The target is a flavodoxin from Eubacteriales: MKVLYIDATVRKNSRTAELGELVLEKLGGTVDRIKLCEYDFPKTKAEYLEKRDKACASGDFSDNMFNHARLFADTDVIVIAAPYWDMSFPATLKQFFEEITVAGLTFECRPDGSFRGLCKVNKLYYVTTAGGTIFSDEYGFGYVRTLAQNFYGIGECVMFKAEGLDIWGADIDSIMSDAKDRICKYLGEGT

The starting design is an 89-residue minibinder: NDEEELNMEVFVQIIIQRSSPPEPEGPFPPLTVREARELAARIAREHGVPDEPVPGLTLERAVADLVGTDPETGEVTRMRVSLLKPRTV

Here is the predicted structure of the unmutated complex.
Amino acid sequence: MKVLYIDATVRKNSRTAELGELVLEKLGGTVDRIKLCEYDFPKTKAEYLEKRDKACASGDFSDNMFNHARLFADTDVIVIAAPYWDMSFPATLKQFFEEITVAGLTFECRPDGSFRGLCKVNKLYYVTTAGGTIFSDEYGFGYVRTLAQNFYGIGECVMFKAEGLDIWGADIDSIMSDAKDRICKYLGEGT
Amino acid sequence: NDEEELNMEVFVQIIIQRSSPPEPEGPFPPLTVREARELAARIAREHGVPDEPVPGLTLERAVADLVGTDPETGEVTRMRVSLLKPRTV
């Protein structure tokens, strides 16, 4: 089993990363890791898009600009760790999705205008923490789930969360313990 | 003490839910606890929600859940007010 860990966490001792590591421990297998804040993303200038367009037209994805997309498409399970920032996820995760959403490599557009996923991956786990209450999944996990299901063809998308960590008087250890228990129950019970 | 607590600065999260999905109010600048109570009371009245729980907001009881029912339509409005520390996530 091949796992790709997409780490959108930034803080030293990130609680999101702590939960992400537990998911990886429960899954096992071989883990490839990408730390998004340490990656020097190419600037999305016209020249970058032209090079990408040429690759898509020819079907030749050998260039290093497609390394993440090829890895993503060849992975069995995706794990994303992303803190809940500004109703969403950190901007580096959006840049990552722009980099890997490649026609002919991770999805295809059929002649009738429909999309088909080209990824081997069938499971995606999204791990997040929030200072307050996550009032809507729509702008973070919901964005990821919609993209994964409709472009990459990933049918099973699951979110694990710990919220309220910055509320005054919050029992942080209890919140984290409860989140860990939910992860262990879900993954340890034959999912 | 009470006066020192009322002058403590907090971040405030306010969530309103009538139908799905819930909607946020804000964002808000840092506020004193006193200012957060005043803000929450005003927003509750603007949404037709009784603000009776708002004076109970303290750093020790940092979440208030408010509920109101529109007497004409029967529509239920729920409001959550949370006092937060600076973001650590």
């Amino acid at each position: 089993m091949k796992v790709l860990y997409i780490d959108a966490t930034v803080r030293k001792n990130s609680r999101t990363a702590e939960l992400g590591e537990l998911v990886l421990e429960k899954l096992g297998g071989t883990v490839d890791r990408i730390k998004l804040c340490e990656y020097d993303f190419p600037k999305t200038k016209a020249e970058y898009l032209e090079k990408r367009d040429k690759a898509c037209a020819s079907g030749d994805f050998s260039d290093n600009m497609f390394n993440h997309a090829r890895l993503f498409a060849d992975t069995d399970v995706i794990v994303i760790a992303a803190p809940y920032w500004d109703m969403s996820f950190p901007a580096t995760l959006k840049q990552f999705f722009e980099e890997i959403t490649v026609a002919g490599l991770t999805f295809e557009c059929r002649p009738d205008g429909s999309f088909r996923g080209l990824c081997k991956v069938n499971k995606l786990y999204y791990v997040t923490t929030a200072g307050g209450t996550i009032f809507s999944d729509e702008y973070g996990f919901g964005y990821v789930r919609t993209l994964a299901q409709n472009f990459y063809g990933i049918g099973e998308c699951v979110m694990f969360k710990a919220e309220g960590l910055d509320i005054w008087g919050a029992d942080i250890d209890s919140i984290m313990s409860d989140a860990k228990d939910r992860i262990c129950k879900y993954l340890g019970e034959g999912t | 003490n009470d006066e020192e607590e009322l002058n403590m600065e907090v971040f405030v999260q306010i969530i309103i839910q009538r139908s799905s999905p819930p909607e946020p109010e804000g964002p808000f600048p840092p506020l004193t606890v006193r200012e957060a109570r005043e803000l929450a009371a005003r927003i509750a009245r603007e949404h037709g929600v009784p603000d009776e729980p708002v004076p109970g907001l303290t750093l020790e009881r940092a979440v208030a859940d408010l509920v109101g029912t529109d007497p004409e339509t029967g529509e239920v409005t729920r409001m959550r007010v949370s006092l937060l520390k600076p973001r650590t996530v």

The site consists mostly of loops. One target loop presents Gly132, Thr133 and Phe135, which meet the binder's first strand and its loop residues Pro22 and Pro24. Another, from Leu165 to Gly169, lies along the binder's third strand and offers backbone hydrogen bonds and the broad indole ring of Trp168. The binder's C-terminal tail reaches target residues Arg11, Trp85, Asp86, Thr129 and Ala130.

All structures and binding outcomes described here are computed predictions, and none comes from an experiment. Each candidate carries substitutions in the binder and is compared with the parent, the best design up to that point.

## Candidate 1: position 21

The substitution p.Pro21Glu alters a loop residue that has no steady contact with the target. Predicted binding is stronger. Glu21 makes no steady contact either, so the interface offers no direct explanation, though releasing proline's backbone constraint may help the neighboring loop settle. This candidate becomes the parent.

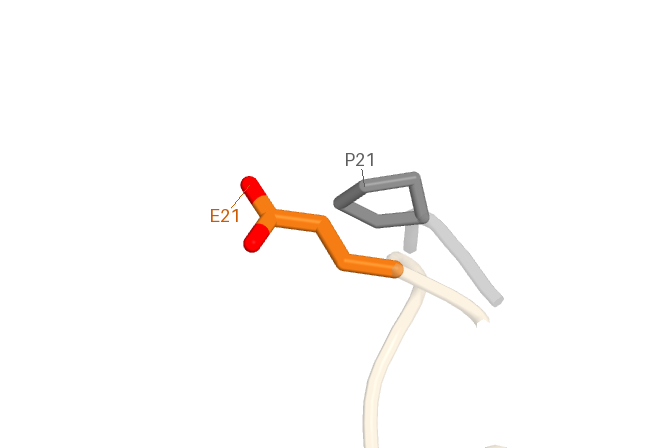
The substitution p.Pro21Glu, with the old side chain gray and the new one orange; target residues, blue in these close-ups, are too distant to appear here. The close-ups each come from a single predicted structure, whose polar contacts are dashed; the discussion ignores those that don't recur across predictions.

## Candidate 2: positions 9, 59 and 84

Here p.Glu9Pro, p.Leu59Lys and p.Leu84Phe come together. Glu9 has no steady partner, while Leu59 rests on target Trp168. Leu84, in the third strand, packs against target Gly132, Asp166 and Ile167, and its backbone hydrogen-bonds to Trp168.

The calculation strongly disfavors the candidate and finds no reliable binding mode. Phenylalanine may fit poorly between the target loops, but the charged lysine or the rigid proline could also be responsible.

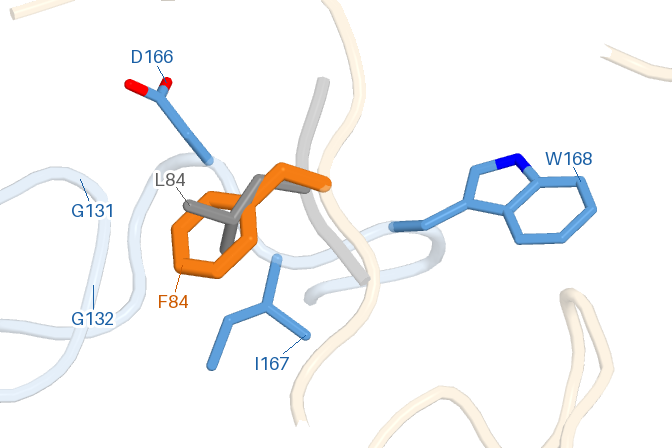
The substitution p.Leu84Phe beside target Gly132, Asp166, Ile167 and Trp168.

## Candidate 3: positions 24, 80 and 87

This candidate combines p.Pro24Lys, p.Arg80Pro and p.Arg87Glu. Pro24 lies against target Phe135, and Arg80 grazes target Thr133. Arg87 forms a salt bridge with target Asp86, packs on target Trp85, and hydrogen-bonds through its backbone to target Arg11, whose like charge is close by.

Predicted binding is much weaker, and the binder cannot be placed with confidence. Glutamate could be repelled by Asp86, proline could disrupt the third strand, and lysine could lose the packing on Phe135. These effects cannot be separated.

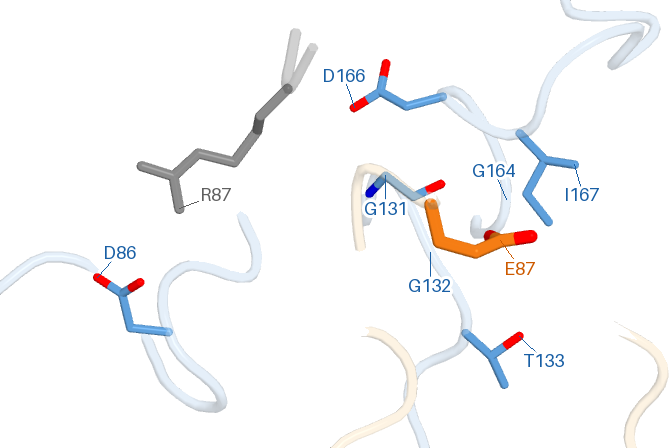
The substitution p.Arg87Glu, laid onto the parent's pose, near target Asp86, Gly132 and Asp166.

## Candidate 4: positions 8, 61 and 62

The loop substitutions are p.Met8Arg, p.Arg61Ile and p.Ala62Gly. Met8 brushes target Trp168, Arg61 has no steady contact, and Ala62 packs against that same tryptophan.

The modelled interface improves. Arg8 and Ile61 touch Trp168 only lightly, while Gly62 forms a backbone-to-backbone hydrogen bond with it. Binder Leu83 gains packing on Trp168, and binder Lys85 on target Asp166. Binder Val63, Leu84 and Val89 lose packing on target Ile167, Asp166 and Gly131, respectively. Glycine's freedom may let the backbone approach more closely, although its contribution is not isolated. All three substitutions pass into the new parent.

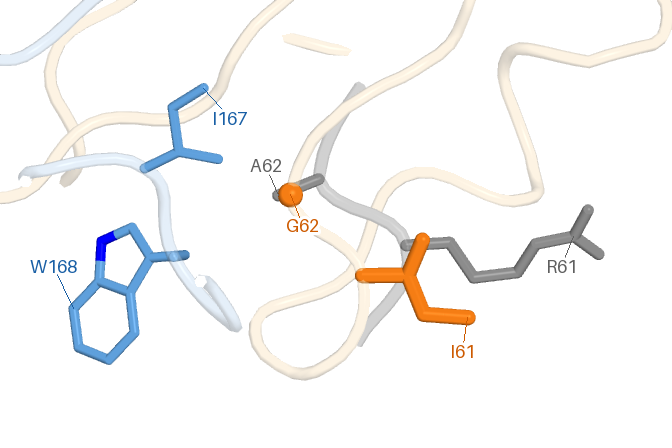
The substitutions p.Ala62Gly and p.Arg61Ile beside target Ile167 and Trp168.

## Candidate 5: positions 24, 87 and 89

The candidate carries p.Pro24Asn, p.Arg87Tyr and p.Val89Gln. In the parent, Pro24 contacts target Phe135 and Arg87 pairs with target Asp86. The terminal Val89 nestles against target Thr129, Ala130 and Leu165, with backbone hydrogen bonds to target Arg11 and Trp85.

It is far inferior by the score, with no dependable pose. Tyrosine cannot keep the salt bridge, and two nonpolar side chains become polar amides; any of these changes could contribute.

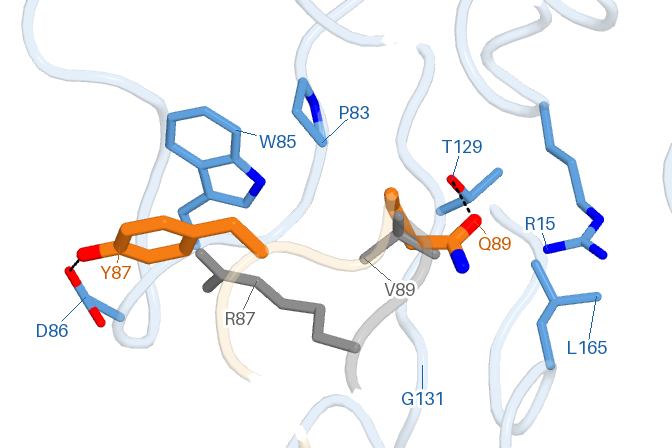
The substitutions p.Val89Gln and p.Arg87Tyr among target Arg15, Trp85, Asp86, Thr129 and Leu165.

## Candidate 6: position 84

Alone, p.Leu84Gly removes the side chain that packs on target Gly132 and Ile167. Predicted binding is sharply reduced, and no convincing complex emerges. Leucine probably fills the space between the two target loops, and glycine may also loosen the strand that hydrogen-bonds to target Trp168.

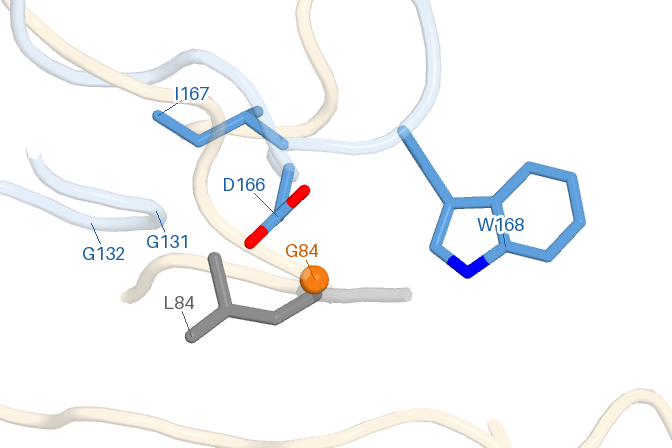
The substitution p.Leu84Gly, laid onto the parent's pose, near target Gly132, Ile167 and Trp168.

## Candidate 7: position 83

The substitution p.Leu83Ser replaces a strand residue that both packs on target Trp168 and hydrogen-bonds to its backbone. The modelled interface deteriorates severely, leaving the binder's position uncertain. Serine can offer the same backbone bond in principle, so the leucine side chain is the likely loss, whether as cover for the indole or as support for the binder's fold.

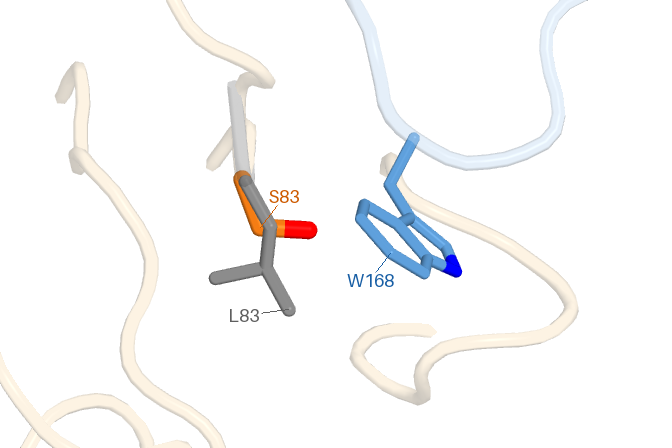
The substitution p.Leu83Ser beside target Trp168.

## Candidate 8: positions 61, 83 and 89

Here the substitutions are p.Ile61Met, p.Leu83Glu and p.Val89Asp. Ile61 skims target Trp168, Leu83 packs on it, and Val89 sits against target Thr129, Ala130 and Leu165.

Predicted binding is far weaker, without a trustworthy pose. Carboxylates are costly to strip of water and probably suit these packing positions poorly. Since a change at position 83 alone can cause such a loss, little can be concluded about the other two.

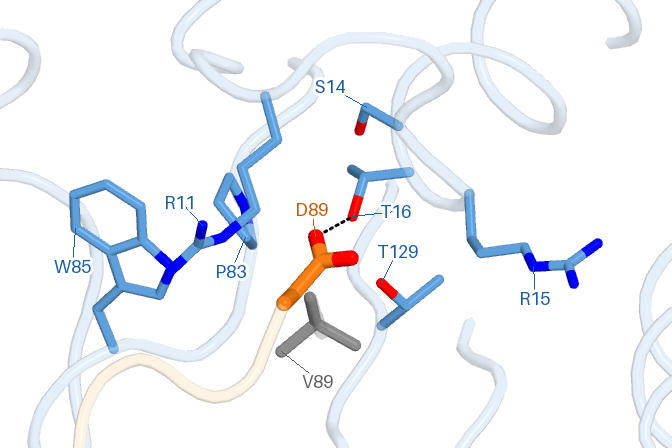
The substitution p.Val89Asp near target Arg11, Arg15, Trp85 and Thr129.

## Candidate 9: position 82

In p.Ser82Asp, the residue replaced is a small one in the third strand that packs on target Ile167. The result is heavily disfavored by the calculation.

Asp82 keeps that contact and hydrogen-bonds to target Thr133, including its backbone, and binder Arg80 also gains a bond to Thr133. However, binder Gln13 loses its packing on target Gly132 and Thr133, and binder Leu83 loses its packing on target Trp168. The larger, charged side chain seems to gain hydrogen bonds at the expense of the surrounding fit.

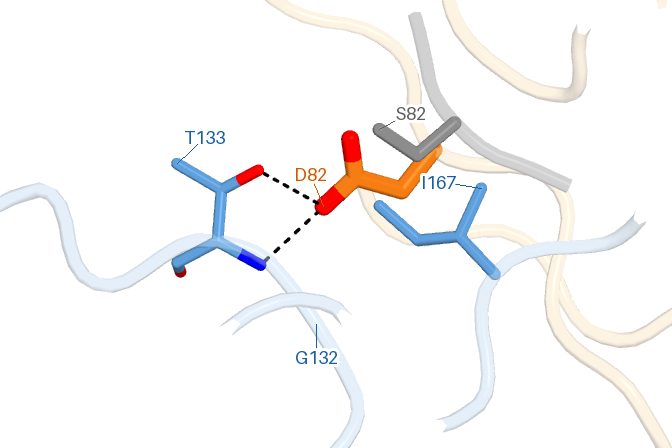
The substitution p.Ser82Asp beside target Gly132, Thr133 and Ile167.

## Candidate 10: position 80

The substitution p.Arg80Gln changes a strand residue in marginal contact with target Thr133. Predicted binding is essentially unchanged. Gln80 hydrogen-bonds to Thr133, but a bond at the edge of an interface may do little more than replace one to water. The parent keeps Arg80.

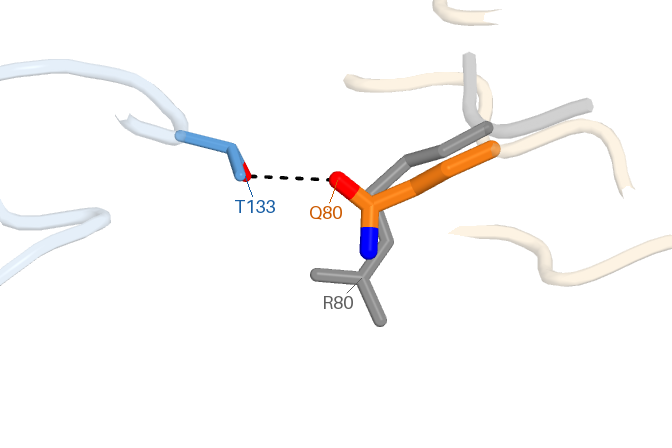
The substitution p.Arg80Gln beside target Thr133.

## Candidate 11: position 82

With p.Ser82Met, a long nonpolar side chain replaces the serine lying against target Ile167. The modelled interface deteriorates greatly.

Met82 packs on target Thr133 as well as Ile167. Yet binder Val10 loses its packing on target Trp168, binder Leu84 its backbone bond to that residue, and binder Lys85 its packing on target Asp166. Since aspartate and methionine both fare poorly, size is a likelier common cause than charge.

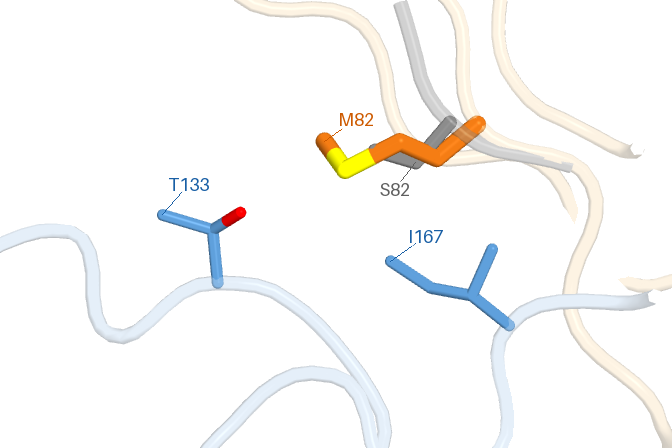
The substitution p.Ser82Met beside target Thr133 and Ile167.

## Candidate 12: positions 13, 60 and 82

This candidate joins p.Gln13His, p.Glu60Asp and p.Ser82Gln. Gln13, in the first strand, packs on target Gly132 and Thr133 and hydrogen-bonds to the latter's backbone. Glu60 grazes target Gly169, and Ser82 contacts target Ile167.

By the score, it is markedly inferior. His13 retains only a light touch on Gly132, and Asp60 still grazes Gly169. Gln82 keeps the Ile167 contact and hydrogen-bonds to Thr133, backbone included. Binder Arg8 gains packing on target Trp168, but binder Leu84 loses Gly132. Both crowding at position 82 and the lost Gln13 contacts are plausible causes.

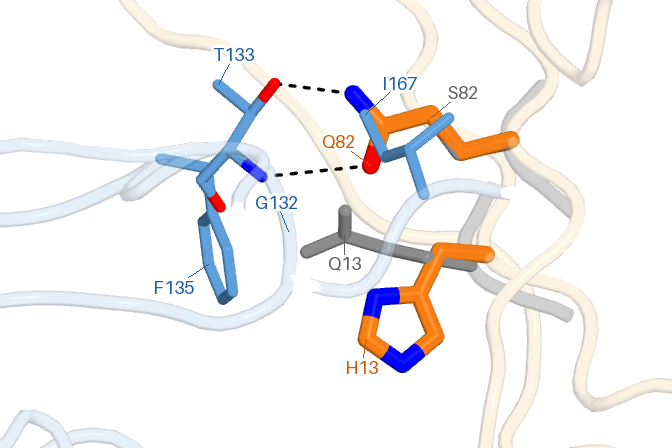
The substitutions p.Ser82Gln and p.Gln13His near target Gly132, Thr133, Phe135 and Ile167.

## Candidate 13: position 13

The single substitution p.Gln13Ala shortens the residue that packs on target Gly132 and Thr133 and bonds to the Thr133 backbone. Predicted binding is greatly reduced, and no pose is well supported. Glutamine's reach and amide group probably secure this loop in a way that neither alanine nor histidine reproduces.

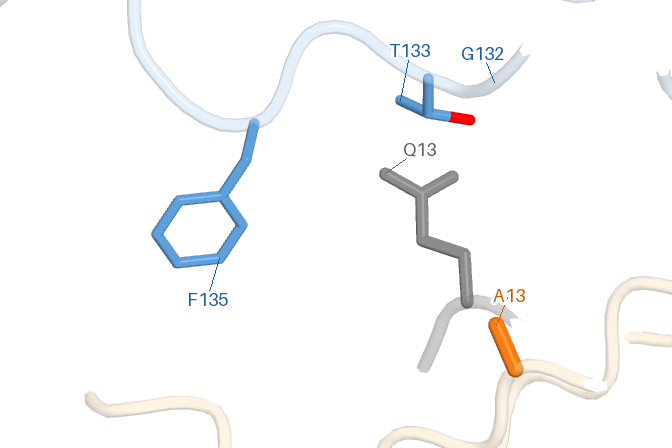
The substitution p.Gln13Ala near target Gly132, Thr133 and Phe135.

## Candidate 14: position 59

The substitution p.Leu59Tyr puts an aromatic ring in place of a loop leucine that packs on target Trp168. The calculation strongly disfavors it.

Tyr59 still packs on Trp168 and forms a backbone-to-backbone bond with target Gly169, but binder Val10 and Leu83 both lose their packing on the tryptophan. The bulkier ring appears to disturb a group of side chains that share the indole.

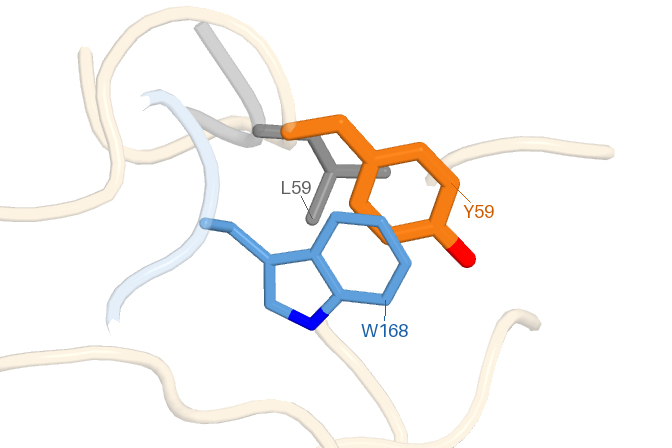
The substitution p.Leu59Tyr beside target Trp168.

## Candidate 15: positions 18, 25 and 68

The substitutions p.Arg18Lys and p.Glu25Val fall in a loop, and p.Gly68Ser in the second strand. None of the original residues contacts the target steadily.

Predicted binding is improved. The new residues also lack steady contacts, so the interface does not explain the gain; an effect on the binder's own conformation is possible. All three are carried forward in the new parent.

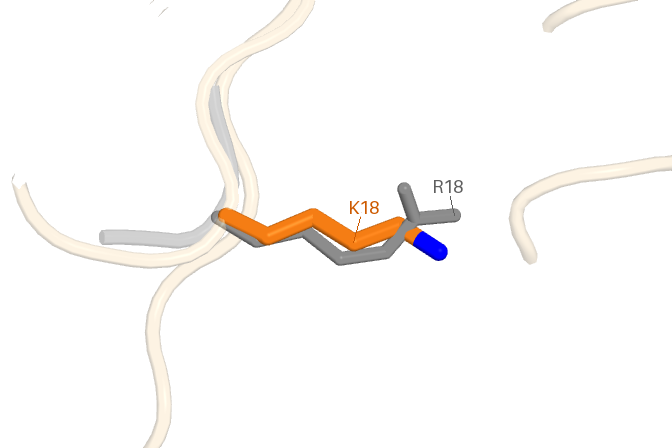
The substitution p.Arg18Lys, with no target residue near enough to be drawn.

## Candidate 16: positions 10, 83 and 84

Here p.Val10Leu, p.Leu83Met and p.Leu84Ile exchange one hydrophobic residue for another at each position. Val10 and Leu83 pack on target Trp168, and Leu84 on target Gly132 and Ile167.

Predicted binding is much weaker, with no credible placement of the binder. Hydrophobicity is preserved, which suggests that length and branching matter, although the responsible position is unknown.

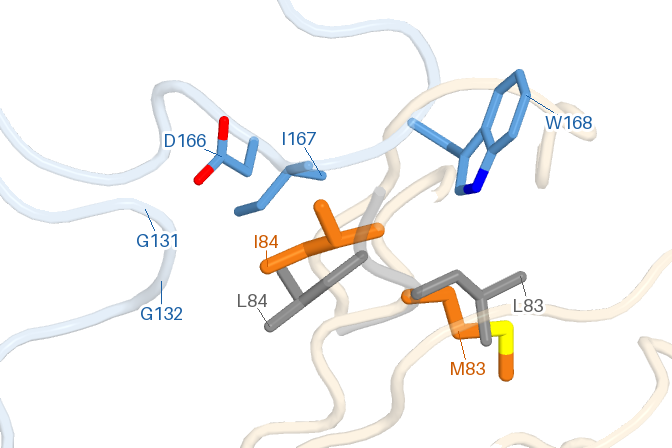
The substitutions p.Leu84Ile and p.Leu83Met, laid onto the parent's pose, near target Gly132, Ile167 and Trp168.

## The resulting design

The best design overall is candidate 15: NDEEELNREVFVQIIIQKSSEPEPVGPFPPLTVREARELAARIAREHGVPDEPVPGLTLEIGVADLVSTDPETGEVTRMRVSLLKPRTV

It carries p.Met8Arg, p.Arg18Lys, p.Pro21Glu, p.Glu25Val, p.Arg61Ile, p.Ala62Gly and p.Gly68Ser. Its predicted binding is far stronger than that of the starting design, and its interface is modelled with confidence. In this model, binder Leu59 hydrogen-bonds to the backbone of target Gly169, and binder Arg80 to target Thr133.

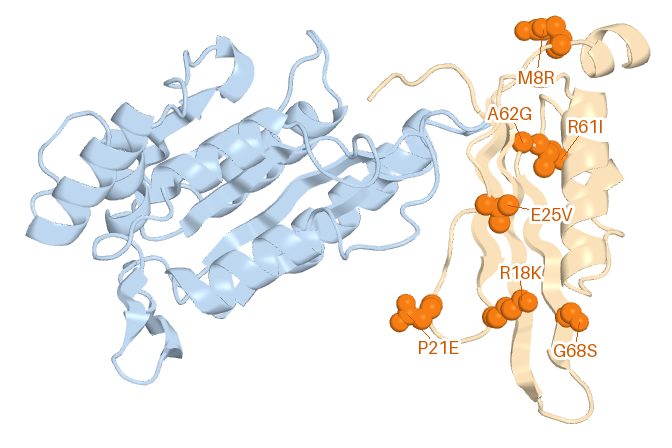
The final complex, with the target pale blue, the binder pale orange and the side chains that differ from the start shown as orange spheres.

## What the target asks of a binder

The predictions favor a binder whose backbone pairs with the target loop around Asp166 and Trp168, through binder positions 62 and 83 to 85. Around target Trp168 they favor closely fitted aliphatic side chains: binder Val10, Leu59 and Leu83. At the neighboring target loop, they favor binder Leu84 against Gly132, binder Gln13 against Thr133, and a small serine at position 82. Single substitutions support the choices at 13, 59, 82, 83 and 84, whereas Val10 and Gly62 are tested only in combination.

The favored designs also keep binder Ile15, Pro22 and Pro24 on target Phe135, binder Arg87 paired with target Asp86, and binder Val89 against target Thr129, Ala130 and Leu165. None of these is tested alone.

The predictions argue against added bulk at binder positions 59 and 82, against shortening 13, 83 or 84, and against extra hydrogen bonds that cost existing packing. The gains they favor come from loops and from positions outside the interface, with these central side chains left in place.